Q: How can a binder pair with an exposed strand, cover the greasy face of the helix beside it, and suit the charged residues around the rim? That is the problem at this site on a RidA family protein from Pseudoalteromonas prydzensis.

The target is: MSGITSEETTFEKQIDDIYSTIKKILADYNVGTDAIVKEVIFTTDIEKLKAFIPTRKAHFSDKYPSSSWVEVKRLWSKSHLLEVEVVVVLP

The starting minibinder, 69 residues long, is: FEIVLRVTPDTITLRERLPDGESEDEVEFEVPRDRFREVLREFRERMRERPMTPEEWHEVWREIAEEFL

In silico complex, binder last:
Amino acid sequence: MSGITSEETTFEKQIDDIYSTIKKILADYNVGTDAIVKEVIFTTDIEKLKAFIPTRKAHFSDKYPSSSWVEVKRLWSKSHLLEVEVVVVLP
Amino acid sequence: FEIVLRVTPDTITLRERLPDGESEDEVEFEVPRDRFREVLREFRERMRERPMTPEEWHEVWREIAEEFL
């Protein structure tokens, strides 16, 4: 049995799923995460987002976009713990 | 040109701005997450078959969005 809660696992899983999806889309445009110029993260729990900074950082190289983190009361679906919006500049 | 991606646990929204700079036409579609890999594979195959104009890009995105929405 895992030593972590299911809520923590779900938050980390959503982070990994979201950033993996972003990276796959960027690869179709032949760019990496260093093409991201702006990021906004909407979350229902900013303290958990802070706790999983290493999980997010693993998806980037040593270059990070300007990022704004906004805590909201709720997102479109109650199961959504975070949503990520990025602006990407392409050649 | 720019793209704006909004990724939620359930969906992906993609908007793009045409590279000519005169148009603010944005192609926006929403893809359920369980269909994402099929959408991505179809898009990549169409892109690799031949170069596309910006107008052709918008049509491909629209066709894919209609198939999955």
């Amino acid at each position: 049995m895992s030593g972590i809660t299911s809520e923590e696992t779900t938050f980390e899983k959503q982070i990994d799923d979201i950033y993996s999806t972003i990276k796959k889309i960027l690869a179709d445009y032949n760019v990496g995460t260093d093409a991201i110029v702006k990021e906004v993260i909407f979350t229902t729990d900013i303290e958990k987002l802070k706790a999983f900074i290493p999980t997010r950082k693993a998806h980037f190289s040593d270059k990070y976009p300007s990022s704004s983190w906004v805590e909201v009361k709720r997102l479109w679906s109650k199961s959504h713990l975070l949503e990520v919006e990025v602006v990407v500049v392409l050649p | 040109f720019e793209i704006v991606l909004r990724v939620t646990p359930d969906t992906i929204t993609l908007r793009e701005r045409l590279p000519d700079g005169e148009s603010e036409d944005e192609v926006e579609f929403e893809v359920p997450r369980d269909r994402f890999r099929e959408v991505l594979r179809e898009f990549r195959e169409r892109m690799r078959e031949r170069p596309m104009t910006p107008e052709e890009w918008h049509e491909v995105w629209r066709e894919i969005a209609e198939e999955f929405l």

A: It begins by laying its first strand along the target's, with its first helix against the target helix. All structures and outcomes here are computed predictions, with nothing measured experimentally.

Q: Taking the binder's swaps in order, what does Trp61Met do in the first trial?

A: Predicted stability is essentially unchanged. This second-helix tryptophan only grazes target Tyr29 and methionine makes no lasting contact, so there is probably little to lose.

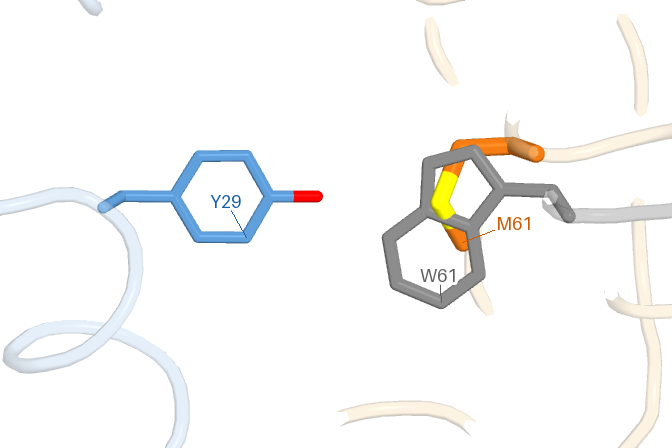
Trp61Met is shown with the old side chain gray, the new one orange and target Tyr29 blue. Dashes in these pictures mark polar contacts in a single prediction; the text counts only contacts that most of the models share.

Q: What about Pro9Ile?

A: The complex is predicted to be about as stable, so proline stays. In this loop, isoleucine keeps proline's contacts with target Gln14 and His80 and adds Ser79, but binder Arg6 loses its salt bridge to target Glu83.

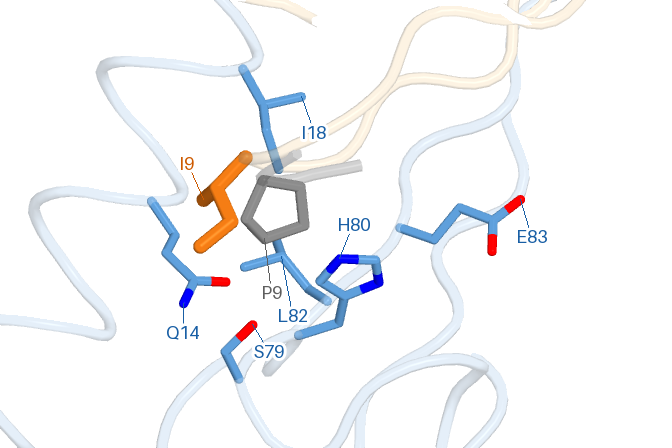
Pro9Ile is shown near target Gln14, Ser79 and His80.

Q: And Phe1Met, Ile3Trp, Glu16His and Arg33Gln together?

A: They are predicted to destabilize the complex greatly, leaving no reliable placement. Tryptophan may crowd the first strand where Ile3 meets target Tyr29, Val88 and Leu90, while glutamine lacks the charge that pairs Arg33 with target Asp17.

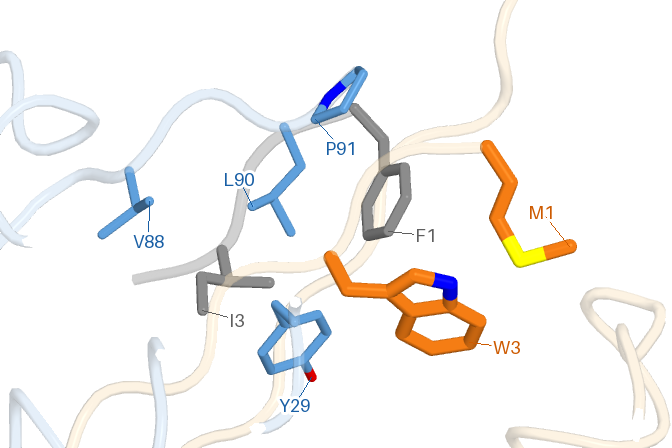
Ile3Trp and Phe1Met are overlaid on the earlier pose near target Tyr29, Val88 and Leu90.

Q: How do Pro9Gly, Asp10Glu, Arg15Glu and Phe36Tyr fare?

A: Strong destabilization is predicted, and the new contacts are uncertain. Glycine may loosen the loop touching target His80, and tyrosine brings a hydroxyl to where first-helix Phe36 covers target Thr21 and Ile25.

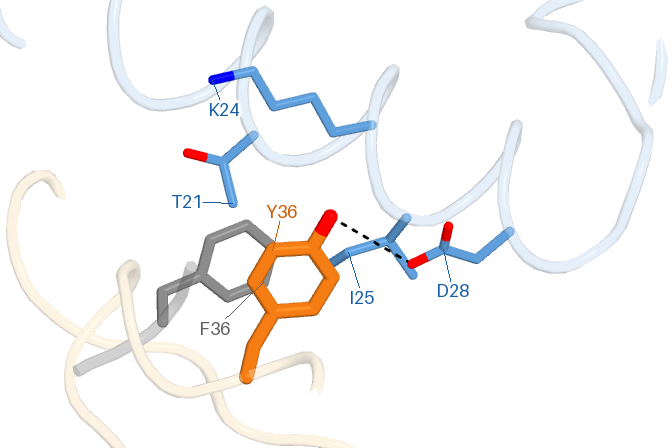
Phe36Tyr is shown beside target Thr21 and Ile25.

Q: What of Ile3Tyr, Val4Tyr, Leu40Ile and Trp57Phe?

A: This set is predicted to destabilize the complex severely, with no dependable arrangement. Ile3 and Val4 lie against target Val88 and Glu85 respectively, and two bulky rings might disrupt the strand pairing.

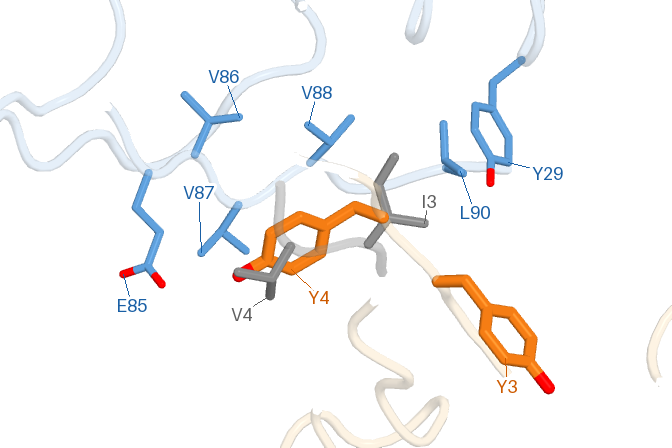
Ile3Tyr and Val4Tyr are overlaid on the earlier pose near target Glu85 and Val88.

Q: And Val4Lys, Thr8His, Leu14Trp and Leu40Gln?

A: Predicted stability falls sharply, and the binder's position becomes unclear. Histidine may fit poorly where the small loop residue Thr8 meets target His80 and Glu83, though no swap is isolated.

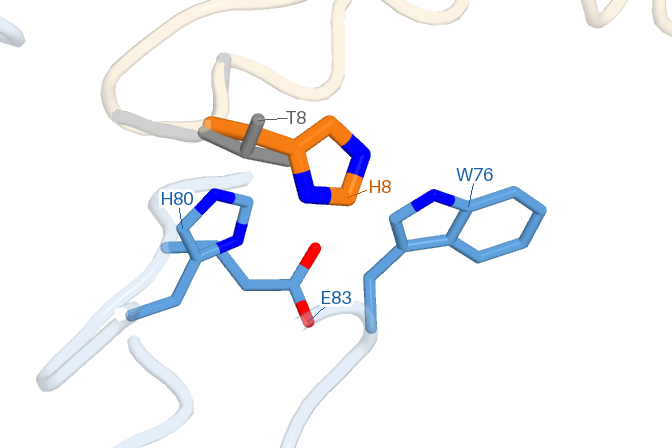
Thr8His is shown near target His80 and Glu83.

Q: What does Asp10Ser do alone?

A: It is predicted to leave stability much the same, and is not kept. Serine preserves the loop's hydrogen bond to target His80, suggesting that the charge is dispensable. Elsewhere, binder Arg44 loses its salt bridge to target Asp28.

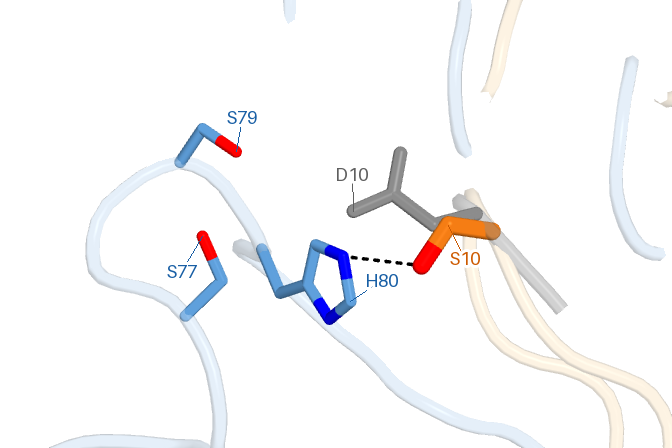
Asp10Ser is shown beside target Ser79 and His80.

Q: How about Phe1Met, Ile12Thr, Phe36Trp and Arg37Val?

A: Together they are predicted to destabilize the complex, giving no trustworthy pose. Valine removes a positive charge near target Lys24, but changing Ile12 and Phe36 may spoil their nonpolar cover over target Thr21 and Ile25.

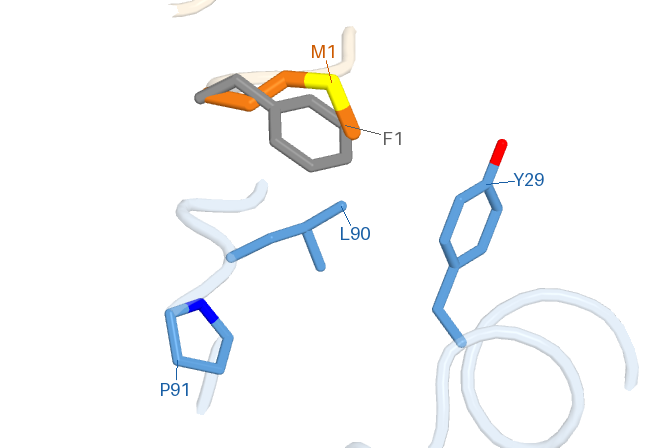
Phe1Met is shown near target Tyr29 and Leu90.

Q: And Phe1Met, Leu14Gln, Leu40Arg and Trp57Gln?

A: These are predicted to stabilize the complex, and all four enter the running best. Where first-helix Leu40 merely touches target Asp28, arginine forms a salt bridge and also lies against target Lys24. On the second strand, binder Gln14 turns a glancing contact with target Tyr29 into a hydrogen bond.

Met1 retains the backbone bond to target Leu90 and reaches target Tyr29, which Gln57 only brushes where tryptophan rested against it. Better polar pairing plausibly helps, but the credit belongs to the group.

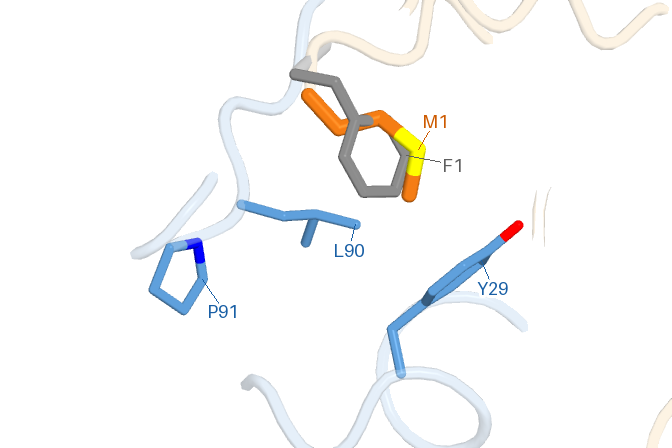
Phe1Met is shown with target Tyr29, Leu90 and Pro91.

Q: What follows from Glu2Lys, Glu16Tyr, Phe36Leu and Phe43Leu?

A: They are predicted to destabilize the complex heavily relative to the running best, and no clear pose emerges. Phe36 covers target Thr21 and Ile25, and Phe43 meets target Tyr29; leucines may underfill those spaces.

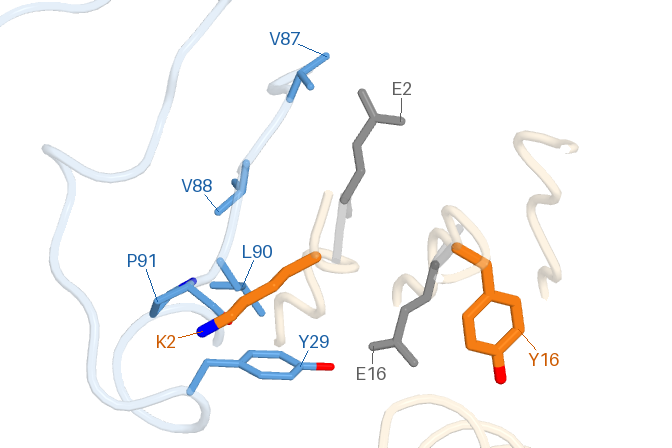
Glu2Lys and Glu16Tyr are overlaid on the earlier pose near target Tyr29 and Val87.

Q: What about Val7Tyr alone?

A: That one swap is predicted to destabilize the complex greatly. Val7, on the first strand, nestles among target Ile18, Thr21 and Ile22 while its backbone bonds to target Val84. The variant cannot be placed reliably, probably because tyrosine is too large for this mostly nonpolar recess.

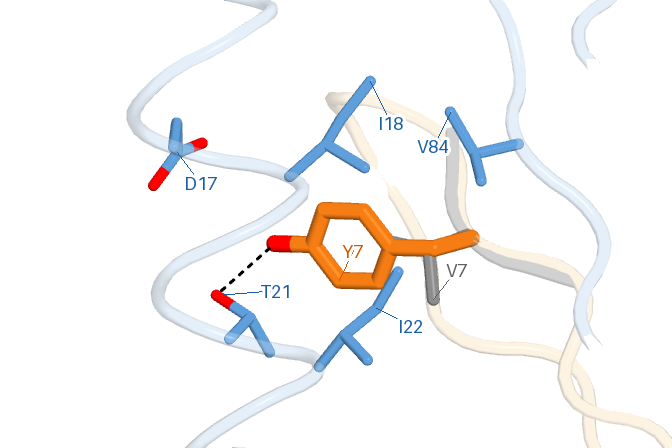
Val7Tyr is shown among target Ile18, Thr21, Ile22 and Val84.

Q: And Pro9Ile, now on this running best?

A: Here it is predicted to stabilize the complex, and it is carried forward. Isoleucine again adds target Ser79 to the contacts with target Gln14 and His80. This time binder Arg6 keeps its salt bridge, which may explain the difference, although other contacts shift too: Glu2 gains target Val89, Arg17 gains target Val87, and Glu16 loses its hydrogen bond to target Tyr29.

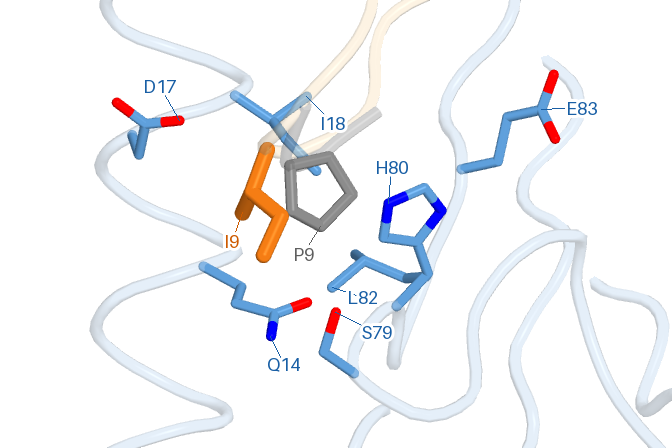
Pro9Ile is shown with target Gln14, Ser79, His80 and Glu83.

Q: How do Glu2Arg, Val4Ala, Arg40Glu and Gln57Met fare?

A: A large destabilization is predicted, with the binding geometry unresolved. Glutamate replaces Arg40's attraction to target Asp28 with a like charge, a plausible contributor.

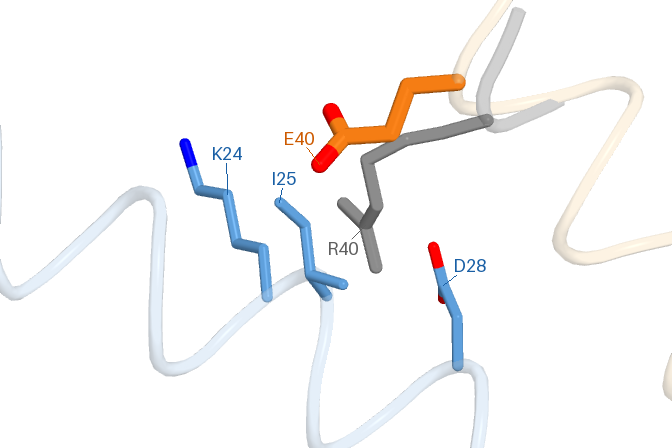
Arg40Glu is overlaid on the earlier pose near target Lys24 and Asp28.

Q: What of Met1Glu, Arg17Glu, Phe36Tyr and Phe43Tyr?

A: The modelled complex is far less stable and has no convincing pose. Met1 and Arg17 adjoin target Leu90 and Val87, nonpolar neighbours that may suit carboxylates poorly. Burying the new tyrosine hydroxyls could also be costly.

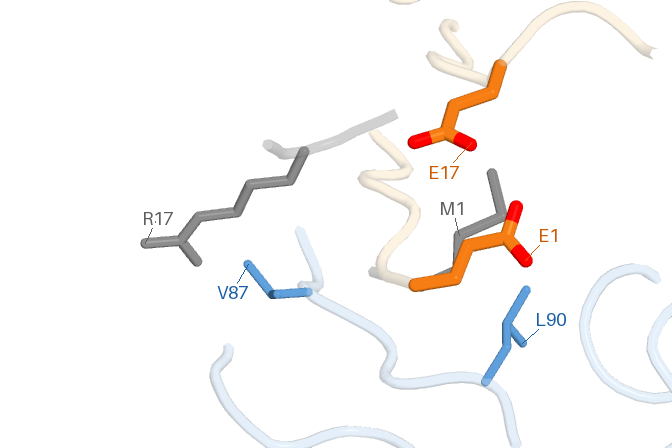
Met1Glu and Arg17Glu are shown near target Val87 and Leu90.

Q: And Leu5Val, Arg6Phe, Arg17Gln and Met47Phe?

A: They are predicted to destabilize the complex markedly, leaving its contacts undefined. On the first strand, valine may fall short of Leu5's reach to target Ile25 and Val86, and phenylalanine cannot reproduce Arg6's salt bridge to target Glu83.

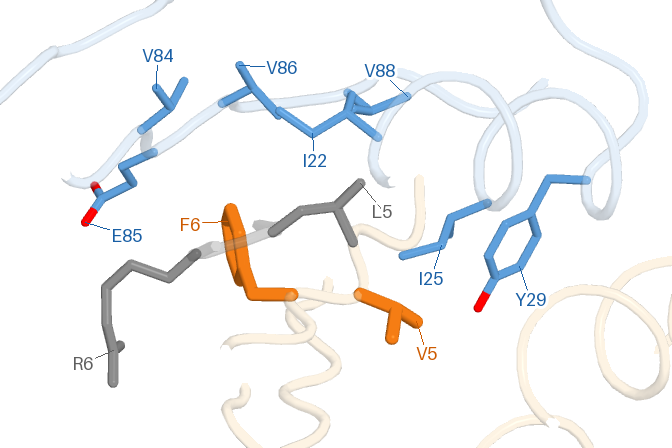
Leu5Val and Arg6Phe are overlaid on the earlier pose near target Ile25, Glu85 and Val86.

Q: What about Thr8Ser, Asp20Glu, Arg33Val and Gln57Tyr?

A: The prediction is a steep loss of stability, without a credible placement. Valine can supply neither Arg33's salt bridge to target Asp17 nor its hydrogen bond to target Thr21, and serine may offer target His80 less surface than Thr8 does.

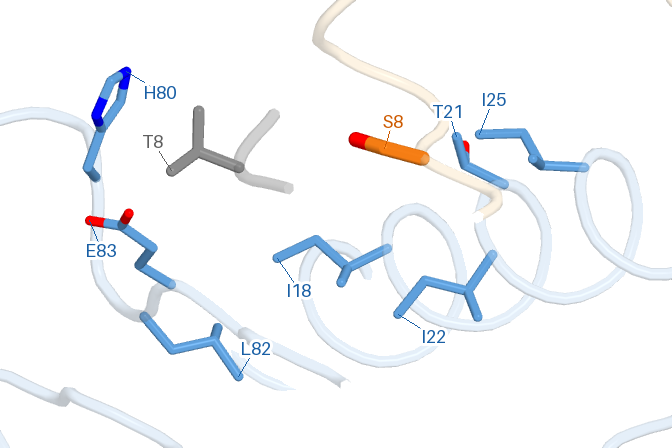
Thr8Ser is overlaid on the earlier pose near target His80 and Glu83.

Q: And Arg17Asn, Arg33Phe, Phe36Trp and Arg44Asn?

A: This combination is predicted to destabilize the complex greatly. Neither asparagine holds a contact. Phe33 rests on target Thr21 and Lys24, while Trp36 leaves those residues, keeping target Ile25 and reaching Asp28. The salt bridges from Arg33 to target Asp17 and Arg44 to target Asp28 vanish, and aromatic packing apparently cannot compensate.

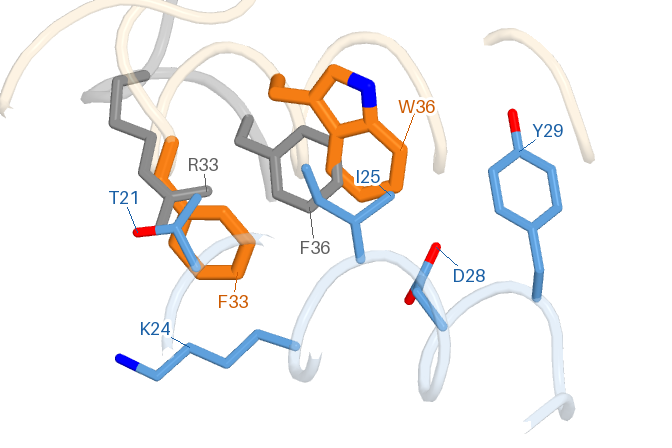
Arg33Phe and Phe36Trp are shown near target Thr21, Lys24, Ile25 and Asp28, with the old binder overlaid on the new pose.

Q: Where does that leave the design?

A: The overall best carries Phe1Met, Pro9Ile, Leu14Gln, Leu40Arg and Trp57Gln. Its interface is confidently modelled, and its complex is predicted to be far more stable than the starting one.

Its sequence is: MEIVLRVTIDTITQRERLPDGESEDEVEFEVPRDRFREVRREFRERMRERPMTPEEQHEVWREIAEEFL

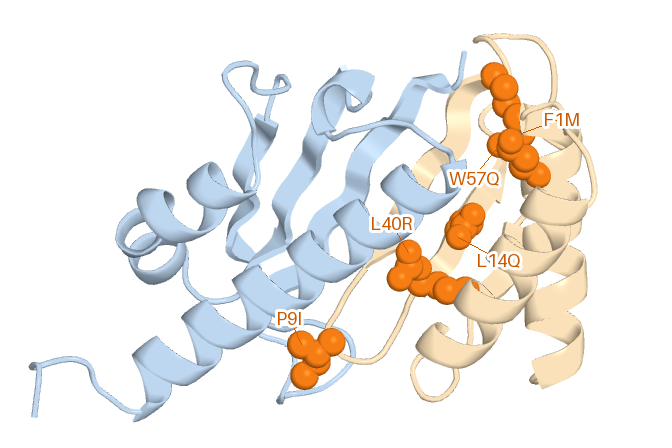
The final complex shows the target in pale blue and the binder in pale orange, with changed side chains as orange spheres.

Q: What does this target want from a binder?

A: The predictions favor a strand whose positions 1, 3, 5 and 7 make backbone bonds to target Leu90, Val88, Val86 and Val84. Aliphatic side chains suit 3, 5 and 7, with Phe36 covering the target helix and, in the final background, Ile9 reaching the target loop.

Around that core, they favor complementary polar partners: Arg6 for target Glu83, Arg33 for target Asp17, Arg40 and Arg44 for target Asp28, and binder Gln14 for target Tyr29.

The clearest thing to avoid is a bulky ring at position 7. Aromatics at 3, replacements for Phe36 and loss of those arginines also look unfavorable, though that evidence comes only from combined swaps.